Biochemist: The site is a largely helical surface crowded with arginines, with a few hydrophobic side chains at one end. How does a small binder accommodate all that positive charge and still find something to pack against? The target is a bacterial corrinoid adenosyltransferase.

Target sequence: METNNIIKITKASRMKITTKKGDTGRTSLLDKNKLVAKTDLRKVINGTLDEVNSVLGLARASCPMTSFQRLILRVQEELFMIGSEVAASPDDVAKVKNRISARHVRRLENGMNSIEKRMPMPENFVVPGTTQVSAMLDIARTFVRRAERSAVEARNSGIITSTHLMKYFNRLSDYLFTLARYYEFVSSGKAEWPPPRKW

Starting 78-residue minibinder: SIRKIKYLIHEIKDIIKEIAELMAEYQGAVDASQSSDGSDPDLIQSIEKELKSTIEDLIKAMNELIEAMKELIELLKQ

The two are predicted to dock like this:
């Protein structure tokens, strides 16, 4: 009696592909599985953004230069905006009031362009670790690249529809690379990055 | 040192450019709200908050520049 209801719930939550009667159940399971997958992607993105933000916080706390602290904090604030935007369900129609826009993307682009005018950019591989602060920025960069991969999946599944948000993810890893190199340049006064050792 | 003053000046120039862009965006949002077709009071409030924060950053950077210049003047007295 009650066992059939429990079994049906269990079957409905795990079924996708298996039977002809499952056309209706398969449609329901597909819709349910799509919702669960979309929720998981939001959680993955926001978890990765928390990791980026934490490493940036460590970099900012370790950095003796207030100009770099301000630049890092601005990114951290924008990551909170992204987290809120990603967490908003399209089905709730609740709109996030502060969203990433063209000006936030331009700030990253203008910052990189401004730095490139002040120092030569490295032309070869850079081995992270020249300073603690720049190493932390390089760690944050790798987490941003992971978040970007998840954001591409979220865009492809309809969770993320903002082109500005996708551009921001794309630009942010390059921005953090540029900022790490700029910190090294300002700290040493030299644009020198030793080549990788031979294998 | 002179390198610190140089980098503070670069930072201040960058902040001034950002303020100019925020002011232009603010004006565009206000113009749209007057036409009632593009009113977005949440956007206007967001730009105002960011503009205030950016002006505060400018003031902080200017104060740091002043202190760096005082340090340079003291060195030049030697």
């Amino acid at each position: 009696m009650e066992t059939n209801n429990i079994i049906k719930i269990t079957k409905a939550s795990r079924m996708k592909i298996t039977t002809k009667k499952g056309d209706t159940g398969r449609t329901s399971l597909l819709d349910k599985n799509k919702l669960v997958a979309k929720t998981d992607l939001r959680k993955v993105i926001n978890g990765t953004l928390d990791e980026v933000n934490s490493v940036l916080g460590l970099a900012r706390a370790s950095c003796p230069m207030t100009s770099f602290q301000r630049l890092i904090l601005r990114v951290q604030e924008e990551l909170f905006m992204i987290g809120s935007e990603v967490a908003a369900s399209p089905d709730d129609v609740a709109k996030v009031k502060n969203r990433i826009s063209a000006r936030h993307v331009r700030r990253l682009e203008n910052g990189m362009n401004s730095i490139e005018k002040r120092m030569p950019m490295p032309e070869n591989f850079v081995v992270p670790g020249t300073t603690q602060v720049s190493a932390m920025l390089d760690i944050a960069r790798t987490f941003v690249r992971r978040a970007e991969r998840s954001a591409v999946e979220a865009r492809n599944s309809g969770i993320i529809t903002s082109t500005h948000l996708m551009k921001y993810f794309n630009r942010l890893s390059d921005y953090l690379f540029t900022l790490a190199r700029y910190y090294e340049f300002v700290s040493s006064g030299k644009a020198e990055w030793p080549p990788p050792r031979k294998w | 040192s002179i390198r610190k003053i140089k980098y503070l000046i670069h930072e201040i120039k960058d902040i001034i450019k950002e303020i100019a862009e925020l002011m232009a965006e603010y004006q565009g949002a206000v113009d749209a709200s007057q036409s009632s077709d593009g009113s977005d009071p949440d956007l206007i409030q967001s730009i105002e908050k960011e503009l205030k924060s950016t002006i505060e950053d400018l003031i902080k950077a200017m104060n740091e520049l002043i202190e760096a210049m005082k340090e340079l003047i003291e060195l030049l007295k030697q």

Structural biologist: The starting design lays two helices across the site, with its acidic side chains facing the target's Arg70, Arg74, Arg103 and Arg118. Every structure and effect we discuss comes from a computed prediction, with nothing measured.

Biochemist: What happens with p.Glu18Tyr, p.Glu25Ser, p.Glu50Pro and p.Asp57Glu together?

Structural biologist: That candidate is predicted to bind far worse, and we keep the starting design. It has no reliable placement on the target. The binder's Glu18 and Asp57 had formed salt bridges with target Arg74, and Glu25 and Glu50 with Arg103. Removing so much negative charge could be costly, as could a proline in the second helix, but the mutations can't be judged separately.

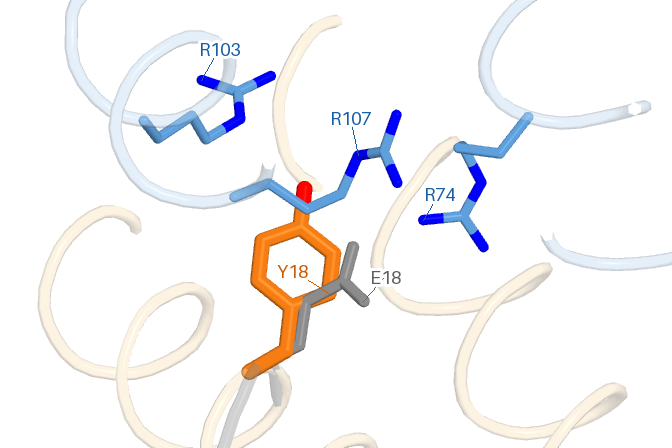
The p.Glu18Tyr variant is laid onto the earlier pose near target Arg74, Arg103 and Arg107, with the old side chain gray, the new one orange and the target's residues blue. Dashes in these pictures mark polar contacts in a single prediction; the text goes by what most predictions agree on, which may be fewer bonds.

Biochemist: And p.Glu21Leu with p.Glu50Asp?

Structural biologist: The pair is predicted to boost binding greatly, giving us a new working design. In the first helix, Leu21 trades a hydrogen bond to target Asn110 for packing against Arg106, whose hydrocarbon stem can suit a leucine. Asp50 retains the salt bridge to Arg103 and hydrogen bond to His104, but its shorter side chain no longer sits close to the target's Glu78. Relieving that repulsion may help, though either mutation could account for the gain.

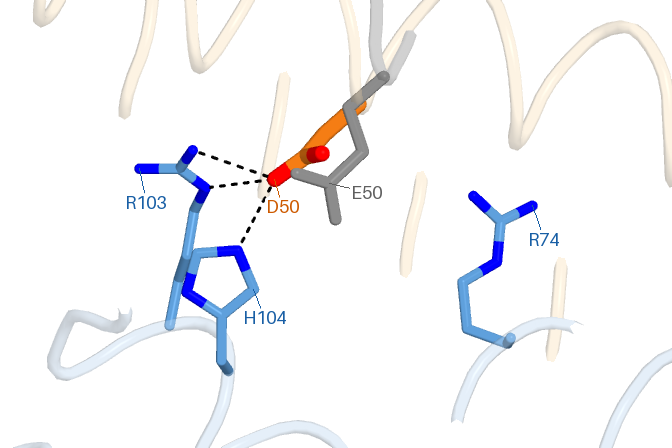
The p.Glu50Asp mutation is shown with target Arg74, Arg103 and His104.

Biochemist: What about p.Tyr7Phe alone?

Structural biologist: It is predicted to be harmless, with no real gain, so Tyr7 stays. This first-helix ring packs against target Tyr182 and Val186 either way, and phenylalanine also reaches Phe185. The hydroxyl seems dispensable on this hydrophobic patch.

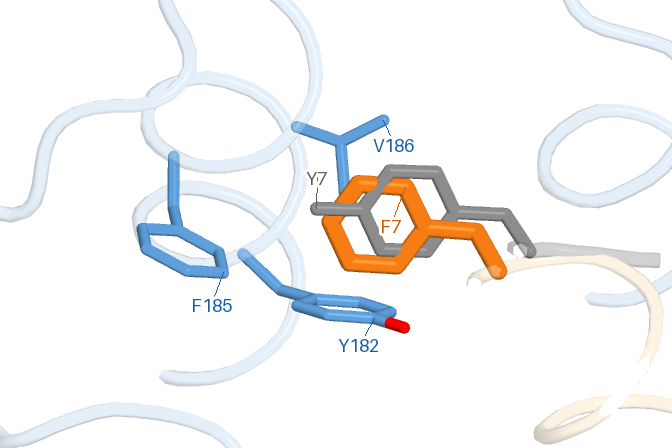
The p.Tyr7Phe mutation is shown with target Tyr182, Phe185 and Val186.

Biochemist: Suppose we combine p.His10Asp, p.Glu11Lys, p.Leu21Glu and p.Asp57Tyr.

Structural biologist: The candidate ranks far worse and is dropped. Its position on the target is uncertain. The binder gives up the Glu11 salt bridge to target Arg70, the Asp57 salt bridge to Arg74 and the leucine against Arg106, while His10, which lay against Arg118, becomes acidic. Any of these could contribute.

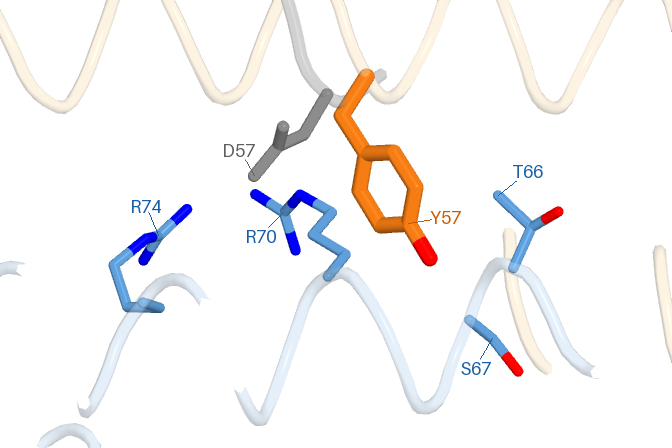
The p.Asp57Tyr mutation is shown with target Thr66, Ser67, Arg70 and Arg74.

Biochemist: How do p.Glu25Asp, p.Ser53Glu, p.Ala61Tyr and p.Glu64Leu fare?

Structural biologist: Together they are predicted to diminish binding sharply, leaving no dependable pose, and we keep none. In the working design, Glu25 pairs with target Arg106, Ser53 has a backbone hydrogen bond with Arg74, and Glu64 engages Thr66 and Arg70. Leucine can't reproduce Glu64's polar contacts, and a tyrosine replacing little Ala61 might crowd Arg70, but both explanations are conjecture.

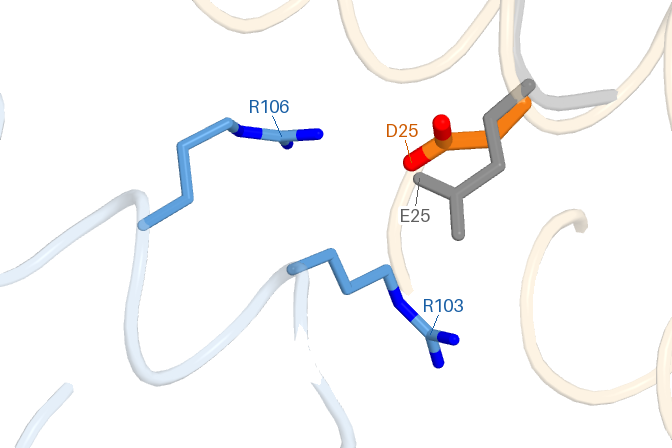
The p.Glu25Asp variant is laid onto the earlier pose beside target Arg103 and Arg106.

Biochemist: What does p.His10Ala do?

Structural biologist: With that mutation the binder is predicted to bind more tightly, and we carry it forward. Ala10 preserves both the packing and the backbone hydrogen bond with target Arg118, so neither needs the imidazole. The neighboring Glu11 gains a hydrogen bond to target Ser67. Perhaps a smaller side chain lets the first helix settle more comfortably.

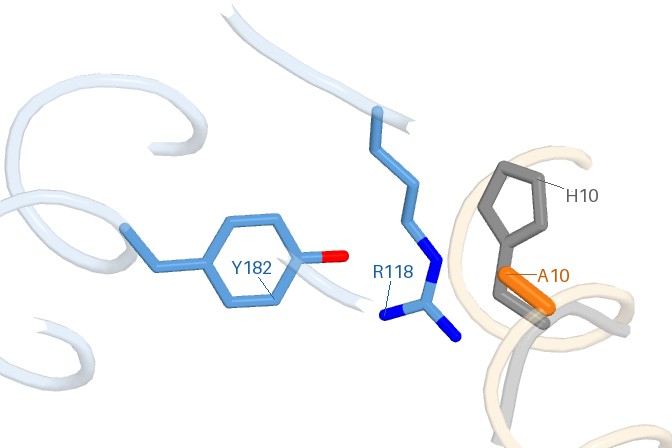
The p.His10Ala mutation is shown with target Arg118 and Tyr182.

Biochemist: Take p.Glu11Arg, p.Asp42Leu, p.Leu43Asp and p.Glu64Asp.

Structural biologist: This set is predicted to be very harmful, so the working design stands. No trustworthy complex emerges. The binder's Glu11 and Glu64 had both paired with target Arg70, and here one reverses charge while the other shortens. Asp42 had rested against Lys97, and Leu43 only grazed Arg103. Those old contacts don't single out a cause.

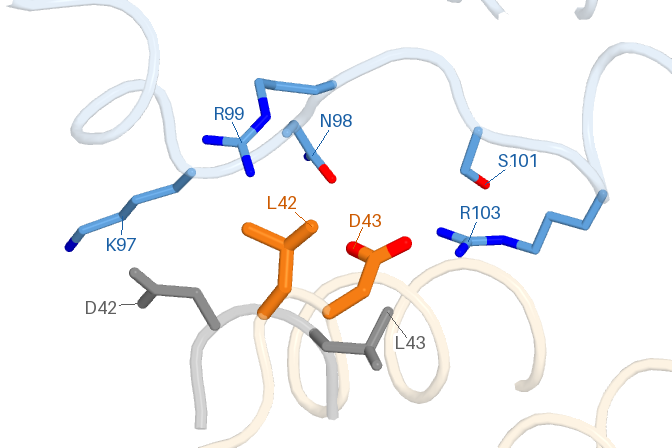
The variant with p.Asp42Leu and p.Leu43Asp is laid onto the earlier pose near target Lys97, Asn98, Arg99, Ser101 and Arg103.

Biochemist: And p.Arg3His, p.Glu25Asp, p.Asp42Leu and p.Ser53Ile?

Structural biologist: That candidate ranks better and becomes the working design. On the second helix, Leu42 packs against target Lys95 as well as Lys97, and Ile53 lies against Arg74, which serine hardly reached. Asp25 maintains the salt bridge to Arg106, while His3 has no lasting contact. The binder's Ile47 also comes to rest on Arg103. Nonpolar packing along basic side chains is a plausible benefit, though no mutation is isolated. Asp25 and Leu42 each appeared in a much poorer candidate, so a bad combination needn't condemn all its members.

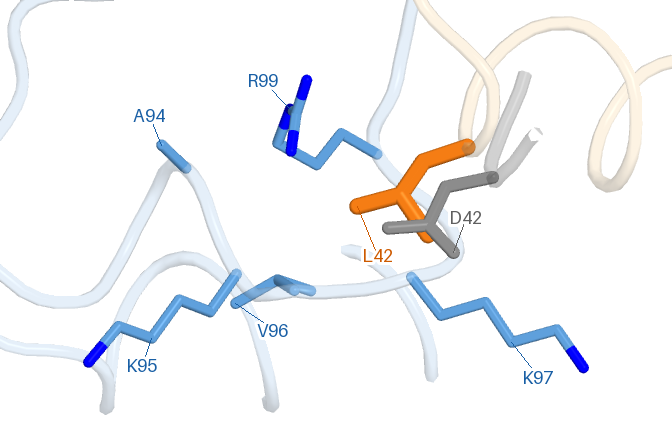
The p.Asp42Leu mutation is shown with target Ala94, Lys95, Val96, Lys97 and Arg99.

Biochemist: What comes of p.His3Arg with p.Glu11Arg?

Structural biologist: Predicted binding is essentially unchanged, and neither is kept. Arg3 hydrogen-bonds to the backbone of target Val186 and Ser187. Arg11 abandons Ser67 and Arg70 to pack against Leu71. Meanwhile, target Arg70 switches its salt bridge from binder Glu64 to Glu56. The gains and losses may cancel, but position 11 evidently needn't be acidic.

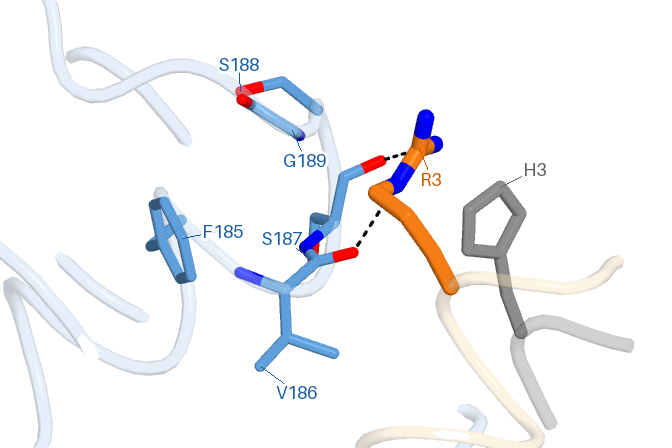
The p.His3Arg mutation is shown with target Phe185, Val186, Ser187, Ser188 and Gly189.

Biochemist: How about p.Lys4Val, p.Tyr7Phe, p.Glu11Arg and p.Ser46Gly?

Structural biologist: These are predicted to be helpful as a group, and all join the working design. Where Tyr7 touched only target Val186, Phe7 nestles among Met65, Ser67, Phe68, Leu71, Tyr182 and Val186. Arg11 packs on Leu71, despite lying near the like-charged Arg74, and Val4 brushes Met65. Gly46 loses serine's side-chain hydrogen bonds to Asn98 and Arg103 but keeps the backbone bond with Arg103. Target Arg70 now pairs with binder Glu56 and Asp57 instead of Glu11 and Glu64. Fuller burial of the ring is an attractive explanation, but Phe7 alone made no difference earlier, so any benefit probably depends on its surroundings.

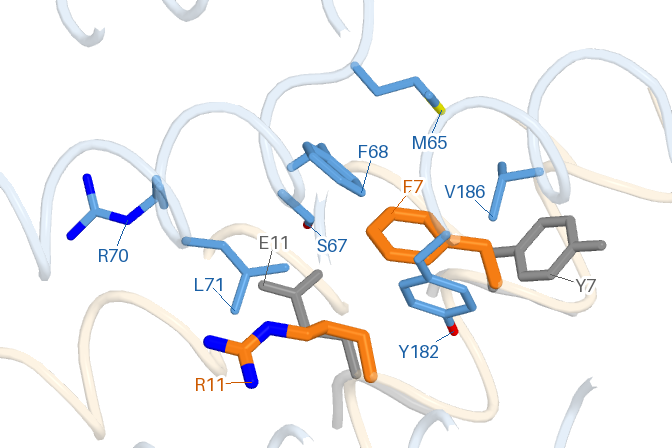
The p.Tyr7Phe and p.Glu11Arg mutations are shown with target Met65, Ser67, Phe68, Arg70, Leu71, Tyr182 and Val186.

Biochemist: What is the effect of p.Lys60Leu and p.Glu64Asp?

Structural biologist: The candidate ranks about level with the working design, which we retain. Leu60 still packs against target Arg70, without lysine's charge repulsion. Asp64 hydrogen-bonds to Ser67 but loses glutamate's contacts with Thr66, and the salt bridge from binder Glu56 to Arg70 disappears. Those losses may offset any electrostatic relief.

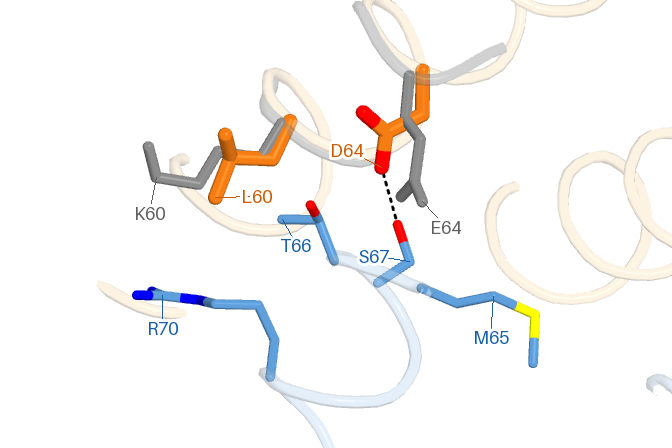
The p.Glu64Asp and p.Lys60Leu mutations are shown with target Met65, Thr66, Ser67 and Arg70.

Biochemist: And p.His3Arg by itself?

Structural biologist: It is predicted to bind neither better nor worse, so His3 remains. Histidine now rests against target Gly189, while arginine adds packing on Ser188 and hydrogen bonds to the backbone of Val186 and Ser187. At the rim of the interface, such bonds may merely replace ones made with water.

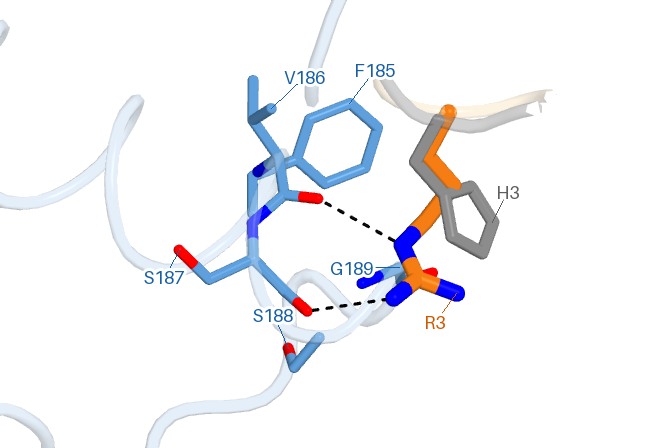
The p.His3Arg mutation is shown with target Phe185, Val186, Ser187, Ser188 and Gly189.

Biochemist: What about p.Leu75Glu?

Structural biologist: The prediction is neutral, and we keep the leucine. Near the end of the binder's second helix, neither side chain makes a persistent contact with the target, so the added charge presumably has no partner.

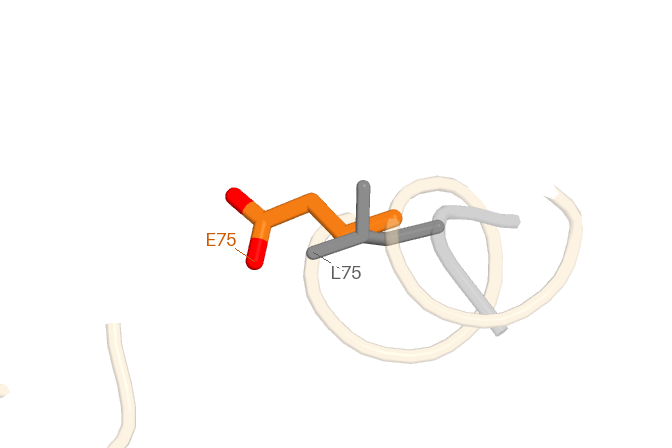
The p.Leu75Glu mutation is shown with no target residue close enough to draw.

Biochemist: How does the binder respond to p.Leu8Tyr with p.Glu18Ser?

Structural biologist: It is predicted to bind much more weakly, and the pair is discarded. The binder adopts a different pose, with Ser18 hydrogen-bonded to the backbone of target Val186 and Tyr8 making no stable contact. Previously, Leu8 only skimmed Ser67 and Glu18 only skimmed Arg107, so their direct contacts don't explain such a large loss.

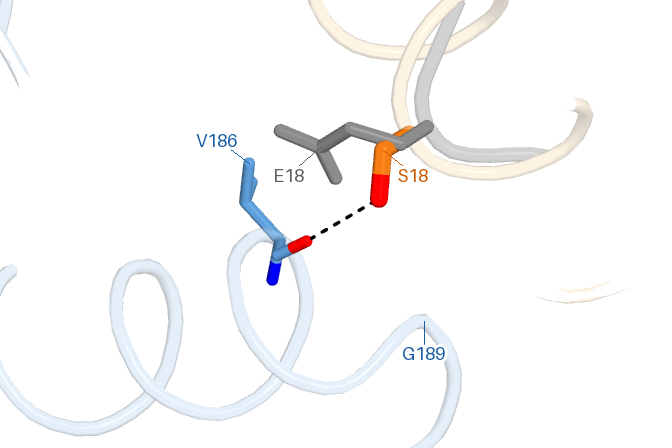
The p.Glu18Ser mutation is shown near target Val186 and Gly189, with the old binder laid onto the new pose.

Biochemist: And p.Lys49Phe?

Structural biologist: That is predicted to be harmless but no help, and Lys49 stays. Either side chain, on the second helix, makes only glancing contact with target Asn98. The ring apparently finds little to pack against.

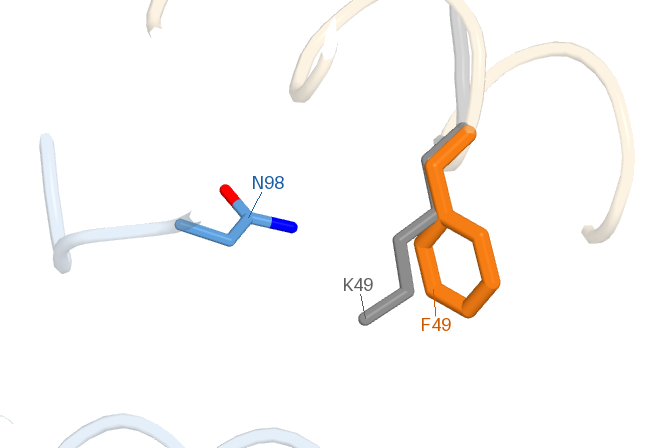
The p.Lys49Phe mutation is shown with target Asn98.

Biochemist: Which design comes out best overall?

Structural biologist: The working design that acquired p.Lys4Val, p.Tyr7Phe, p.Glu11Arg and p.Ser46Gly. It also carries p.Arg3His, p.His10Ala, p.Glu21Leu, p.Glu25Asp, p.Asp42Leu, p.Glu50Asp and p.Ser53Ile. It is predicted to bind far better than the starting design, with a confidently modelled interface.

Final sequence: SIHVIKFLIARIKDIIKEIALLMADYQGAVDASQSSDGSDPLLIQGIEKDLKITIEDLIKAMNELIEAMKELIELLKQ

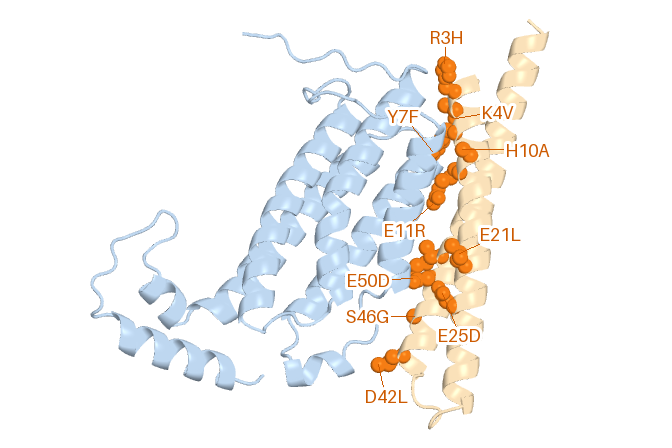
The whole final complex is shown with the target pale blue, the binder pale orange and the side chains that differ from the start as orange spheres.

Biochemist: So what does this target want from a binder?

Structural biologist: The predictions favor carboxylates placed against its arginines: binder Asp14 at Arg118, Asp25 at Arg106, Asp50 at Arg103, Glu56 at Arg70, and Asp57 at Arg70 and Arg74. They also favor nonpolar side chains along the target's basic residues, with Leu21 on Arg106, Leu42 on Lys97, Ile47 on Arg103 and Ile53 on Arg74. An aromatic ring at binder position 7 suits the patch around target Phe68, Leu71, Tyr182 and Val186, with Arg11 packing alongside. Small Ala10 beside Arg118 is the only gain traced to a single mutation.

They disfavor combinations that strip away several salt bridges or put proline in the second helix, as well as p.Leu8Tyr paired with p.Glu18Ser. The substitutions tried alone at peripheral positions 3, 49 and 75 offer no predicted advantage.